User: The target is the HTH arsR-type domain-containing protein from Chroogloeocystis siderophila.

Target sequence: MVPKISPAEVFKALGDEHRLKIIEYLASSQSCCEPSDGICACDIQDLVGLSQATVSHHMKILVQAGLVTSEKRGRLVYYSINPEGFAIALELARKYFDFALLPKPIQLEVKG

Starting minibinder: SAADRQLREMRRARREHPRHARELRSDIDMLRRVRDLVRERGARGELSEDLRDFHTALTAILIVAVAAIRRQ

Here is the predicted structure of the unmutated complex.
Amino acid sequence: MVPKISPAEVFKALGDEHRLKIIEYLASSQSCCEPSDGICACDIQDLVGLSQATVSHHMKILVQAGLVTSEKRGRLVYYSINPEGFAIALELARKYFDFALLPKPIQLEVKG
Amino acid sequence: SAADRQLREMRRARREHPRHARELRSDIDMLRRVRDLVRERGARGELSEDLRDFHTALTAILIVAVAAIRRQ
């Protein structure tokens, strides 16, 4: 079956240095605190030193790729790692490298 | 052949292990090796823009996967 998230979109969403910093921050914050606590958009602005509009753009890319979830709490938006999205991303990466690691050309040996 | 033995070992491991936790660690180990290979090409000046973006994406995936294991 065709995956819900395409490999190109996943790798494109994660192939940016600002989005890498954001993901690292989210992952470290969630591992040391209460489960599923989110990170406020304002903390992300401080982390990457970018405008609110630019951060919103980056987060939209991550949410649309299924890698991050958002939740509105009052007037603030909070973001969290989506474990299901990253499980898919990990599987896609694994499949890509299983394919890339196949020998070429195909080598046939006489079996004993 | 070596390929046939490896395939049989993979099938045996699947039958004998809980799929989620063992598969995650195995995937992490494999992807770390790939990341290191890409980094080595960068050190030799062979890093294209596409490989740099790929290395960045792989790093993000590994960070999250490792964090997920440590939460256990």

All structures and binding outcomes here are computed predictions, not measurements.

The first candidate is T59K, in the binder's third helix, where T59 rests against target L20. What happens to binding?

Reply: Predicted binding increases, making T59K the incumbent. K59 still meets L20, while the binder shifts, gaining contacts with target A93, F86 and A27 and losing one with D16. Lysine's longer hydrocarbon stem may allow better seating.

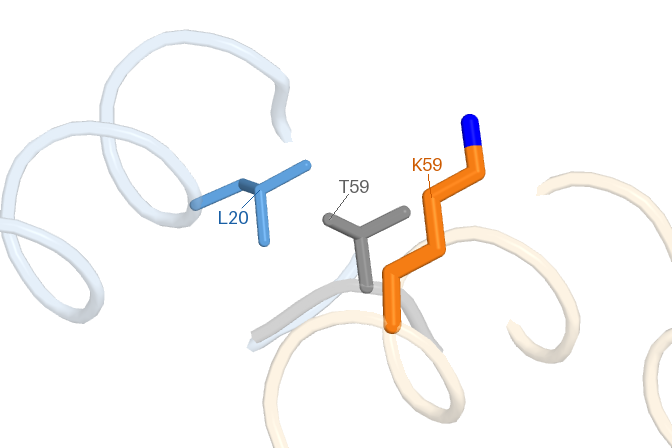
T59K beside target L20, with the old side chain gray, the new one orange and target residues blue. The close-ups each come from a single predicted structure, whose polar contacts are dashed; the text counts only contacts that most of the models share.

User: Binder E46 sits in a loop with no stable target contact. Would E46D bind more weakly or more strongly?

Reply: More weakly, the prediction says. D46 also has no partner, but contacts with target F86 and A27 disappear elsewhere. Nothing local explains this.

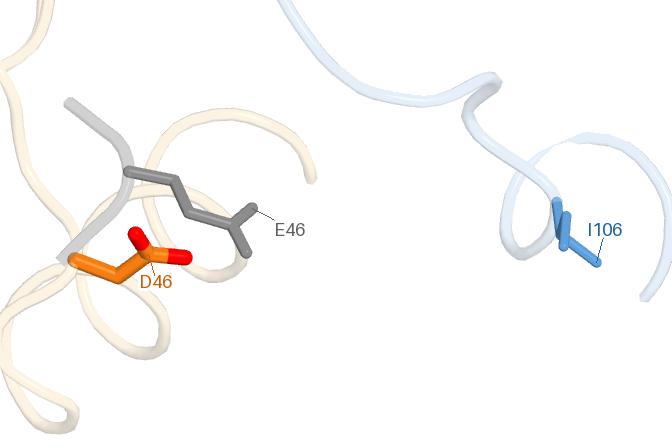
E46D with target I106.

User: Binder R41, in helix 2, also lacks a steady partner. Is R41M an upgrade or a downgrade?

Reply: Neither; a predicted sideways move, so R41 stays. Methionine finds no partner either, and a shift trades contact with target A27 for one with I23.

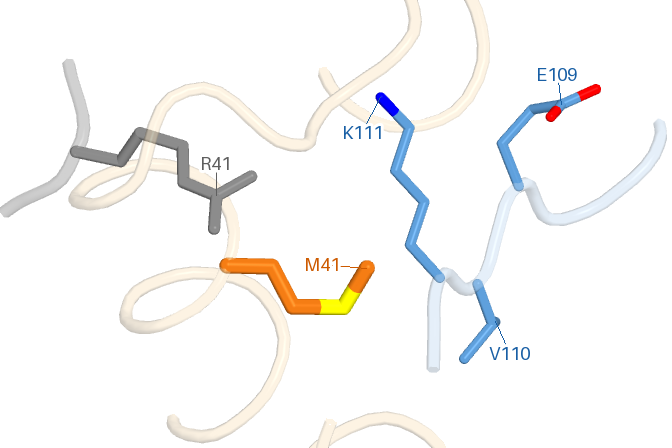
R41M with target E109, V110 and K111, the old binder overlaid on the new pose.

User: Binder L31, in helix 2, touches target A93. Tell me if L31I compromises binding.

Reply: Yes, modelled binding is compromised. I31 reaches target L90 as well as A93, but helix 3 loses its contacts with target A93, F86 and A27. Branching nearer the backbone may nudge the helices out of position.

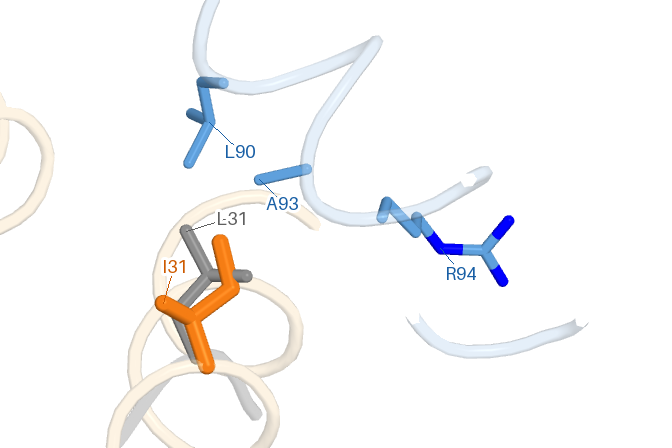
L31I with target L90, A93 and R94.

User: Binder I63, in helix 3, lies against target E24. Does I63W hold on as well?

Reply: No, it is predicted to hold on less well. Tryptophan keeps that contact and adds a hydrogen bond to E24, but the binder moves. Accommodating the bulky ring may cost more than the bond returns.

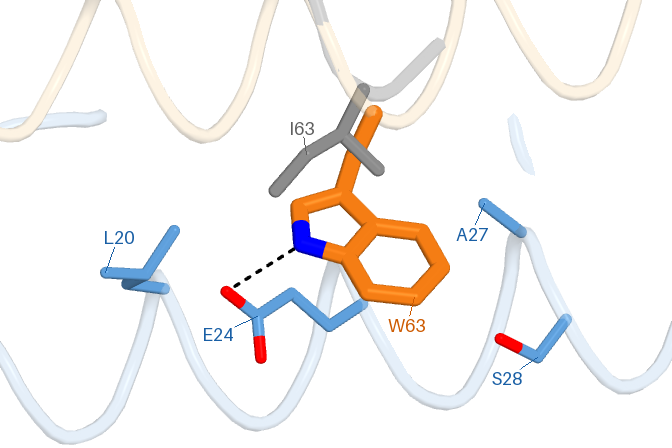
I63W with target L20, E24, A27 and S28.

User: Binder M10, in helix 1, makes no lasting target contact. What happens with M10D?

Reply: Predicted binding stays put, and M10 remains. Aspartate is also off the interface, which probably makes its charge tolerable.

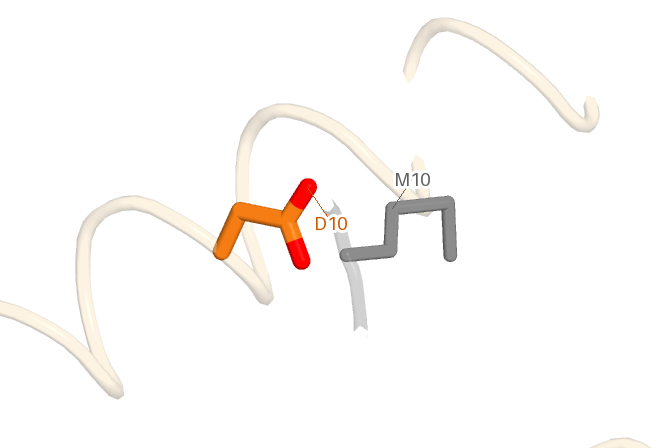
M10D, the old binder overlaid on the new pose, with no target residue near enough to draw.

User: Binder A60, in helix 3, sits against target L14. Would A60Q be weaker or stronger?

Reply: Much weaker, by prediction. Q60 touches target L14, L20 and I23 and hydrogen-bonds to the L14 backbone, yet contacts with target A93, F86 and A27 vanish. A larger, polar side chain probably fits this hydrophobic spot poorly.

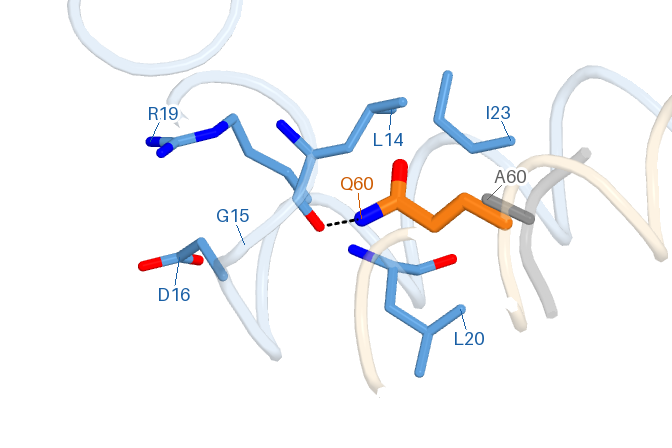
A60Q with target L14, L20, I23 and their neighbors.

User: In helix 3, binder D53 touches target G15, and binder V64 nestles against target I81 and F86. Is D53Y+V64L an upgrade or a downgrade?

Reply: A large predicted downgrade. No reliable binding arrangement emerges, so the new contacts are unknown, and neither mutation can be blamed alone.

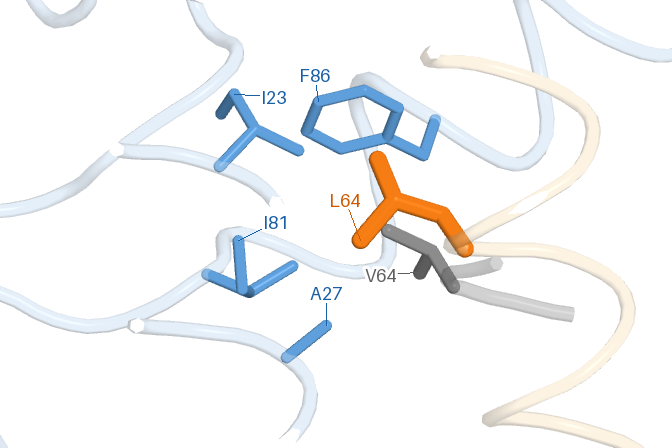
V64L with target I23, A27, I81 and F86.

User: Tell me if V64M alone, at that same contact with target I81 and F86, compromises binding.

Reply: Yes, predicted binding suffers severely. Again the binder cannot be placed with confidence. The site may need a compact shape that long, flexible methionine lacks.

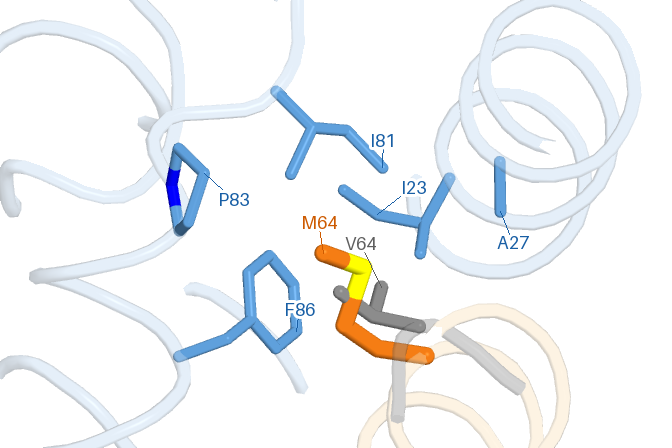
V64M with target I23, A27, I81, P83 and F86.

User: Late in helix 3, binder A67 touches target A27, while binder R71 has no steady partner. Does A67G+R71Y hold on as well as the incumbent?

Reply: No, its computed hold is weaker. G67 loses the contact, and Y71 only grazes target S31. Glycine may also loosen the helix, though the two mutations' effects cannot be separated.

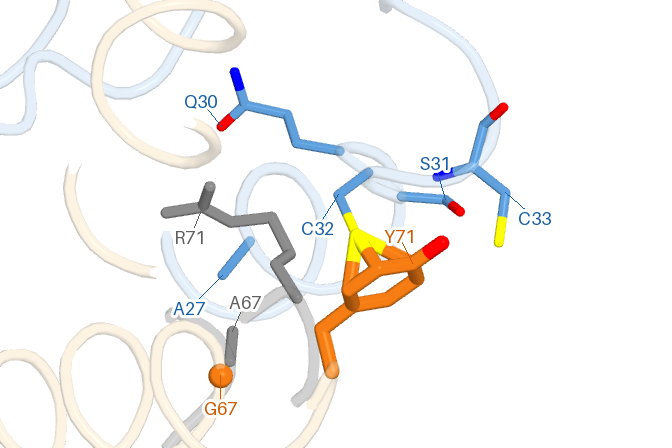
A67G+R71Y with target A27, Q30, S31, C32 and C33.

User: Nearby, binder A68 has no stable target contact. What happens with A68P?

Reply: Predicted binding increases, and T59K+A68P becomes the incumbent. P68 meets target S31, and the shifted binder gains contacts with target F97, L101 and Q30 while shedding ones with A93 and A27. Proline often bends helices and may reposition this one's end.

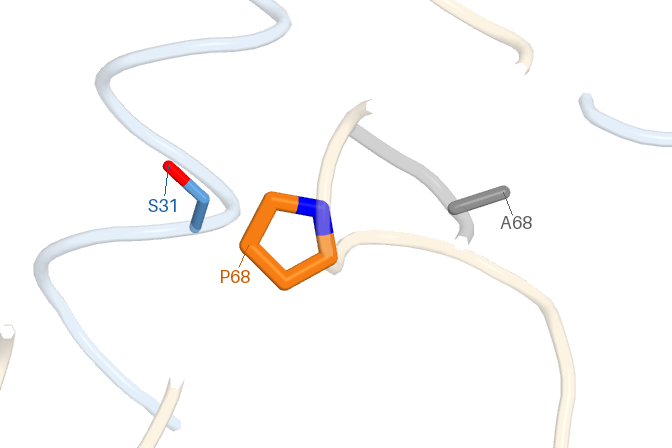
A68P with target S31.

User: Binder R32, in helix 2, has no steady partner, while binder P68 touches target S31. Would R32S+P68A be weaker or stronger?

Reply: Much stronger, by prediction, so the incumbent is now T59K+R32S. Neither new residue holds a target contact, and binder I69 leaves target Q30 and I81. Since P68A merely restores alanine, the advantage over T59K alone points to R32S, although the contacts do not explain why.

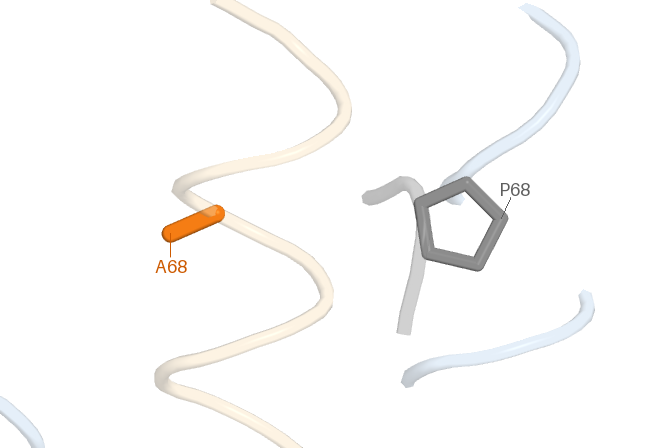
P68A, the old binder overlaid on the new pose, with no target residue near enough to draw.

User: Binder D27, in helix 2, forms a salt bridge with target R94. Is D27W an upgrade or a downgrade?

Reply: Neither; predicted binding is similar, so D27 stays. W27 leans on target L90. Target R94 loses its salt bridges to binder D27 and E23 but gains a hydrogen bond with binder S26, so the exchanges plausibly cancel.

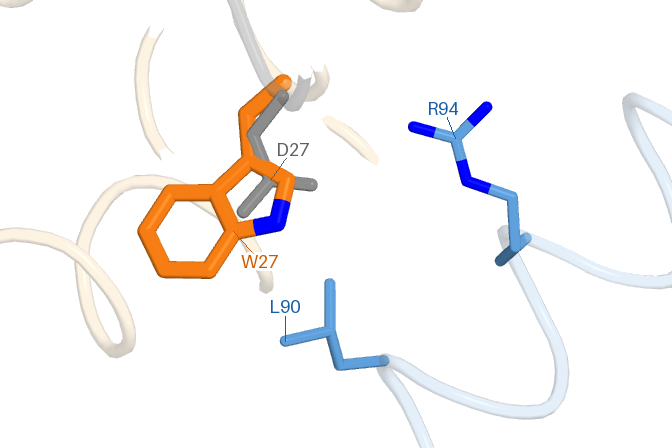
D27W with target L90 and R94.

User: Binder R41 still has no steady partner. Tell me if R41Y compromises binding.

Reply: No, modelled binding is intact but no better, so the incumbent stands. Like methionine, tyrosine makes no lasting contact here, suggesting that this position contributes little.

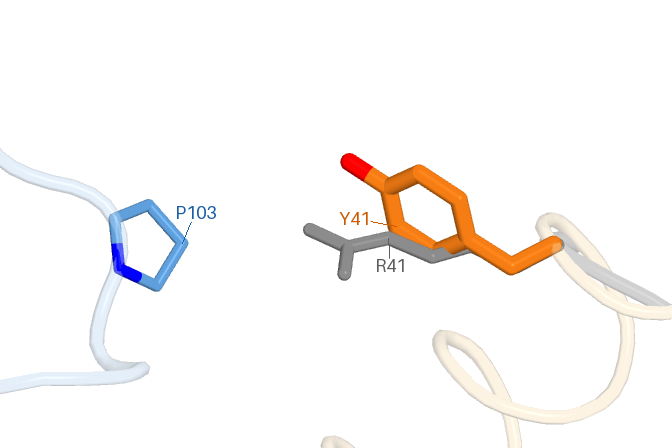
R41Y with target P103.

User: Binder V34, in helix 2, presses against target F97. Does V34E hold on as well?

Reply: No, it is predicted to hold on far less well. E34 still touches F97, but binder M30 and R33 let go of that ring, and binder E23 loses its salt bridge to target R94. A carboxylate is probably costly against this nonpolar surface.

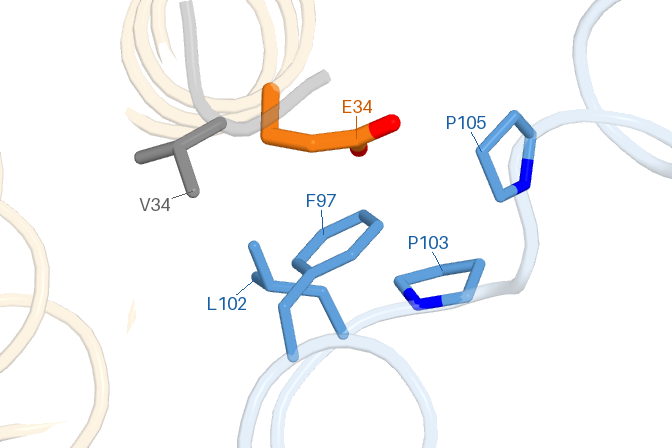
V34E with target F97, L102, P103 and P105, the old binder overlaid on the new pose.

User: Binder D27 pairs with target R94, and binder A60 now touches target I23. What happens with D27Y+A60L?

Reply: Predicted binding drops sharply. Y27 meets target L90, and both salt bridges to R94 go. L60 contacts target L14, L20, I23 and F86, while binder D53 and T56 each lose a contact. Given D27W and A60Q, crowding at position 60 seems the likelier cause, but this pair cannot establish it.

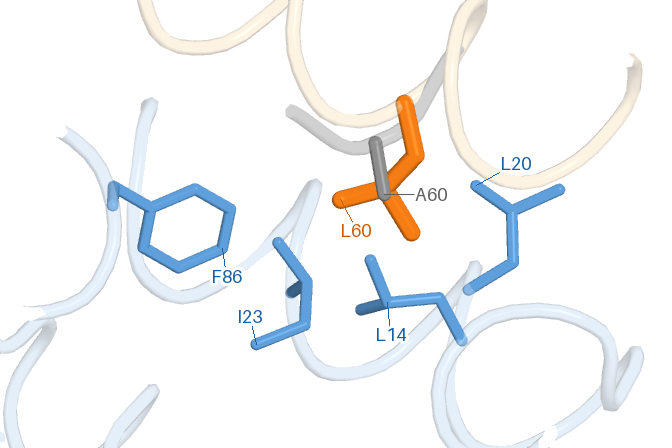
A60L with target L14, L20, I23 and F86.

User: Binder D29, in helix 2, has no stable target contact. Would D29K be weaker or stronger?

Reply: Probably neither; the predictions are roughly equal, and D29 stays. No contacts change, so the reversed charge likely goes unfelt by the target.

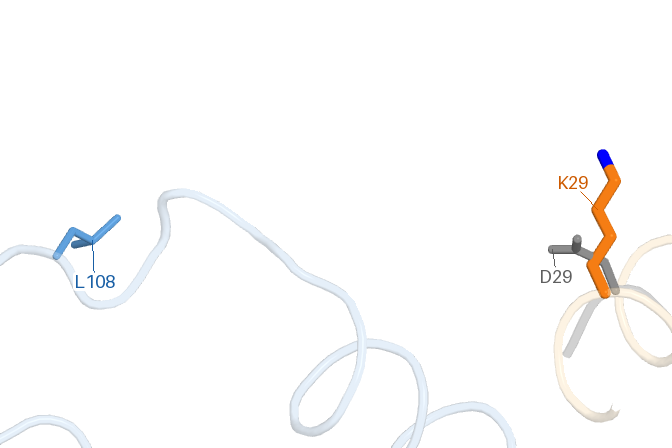
D29K with target L108.

User: Binder V64 still rests on target I81 and F86. Is V64I an upgrade or a downgrade?

Reply: A sideways move in predicted binding, so V64 remains. I64 keeps both contacts and adds target I23. Isoleucine shares valine's branching next to the backbone, which leucine and methionine lack, suggesting that shape matters here.

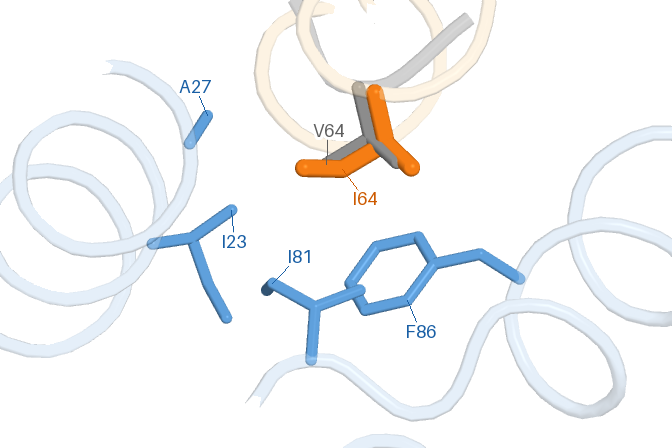
V64I with target I23, A27, I81 and F86.

User: Which candidate is best overall?

Reply: T59K+R32S, which has a confidently modelled interface and is predicted to bind far better than the starting design.

Final sequence: SAADRQLREMRRARREHPRHARELRSDIDMLSRVRDLVRERGARGELSEDLRDFHTALKAILIVAVAAIRRQ

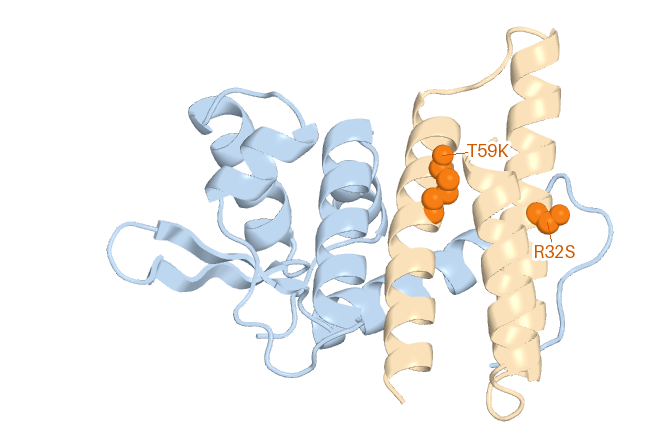
The final complex, with the target pale blue, the binder pale orange and the side chains changed by T59K+R32S as orange spheres.

User: What does this target want from a binder?

Reply: The predictions favor a closely fitted hydrophobic face on helix 3. Binder F54 lies against target F11, A93, Y96 and L101, and binder I61 against target L14, F86, A89 and L90. Small binder residues fill in around them, A57 against target F11 and L14, and A60 against target I23. Binder position 64 suits valine or isoleucine beside target I81 and F86, and position 59 prefers lysine to threonine beside target L20.

On helix 2, binder M30, R33 and nonpolar V34 gather around target F97. Binder E23 and D27 pair with target R94, although tryptophan at 27 is tolerated. Serine is favored at binder position 32 despite having no steady contact.

The predictions argue against bulk at binder position 60, tryptophan at 63, methionine at 64, a negative charge at 34, and even the conservative L31I and E46D. An added contact or hydrogen bond does not guarantee better predicted binding, so judge each mutation by the fit of the whole interface.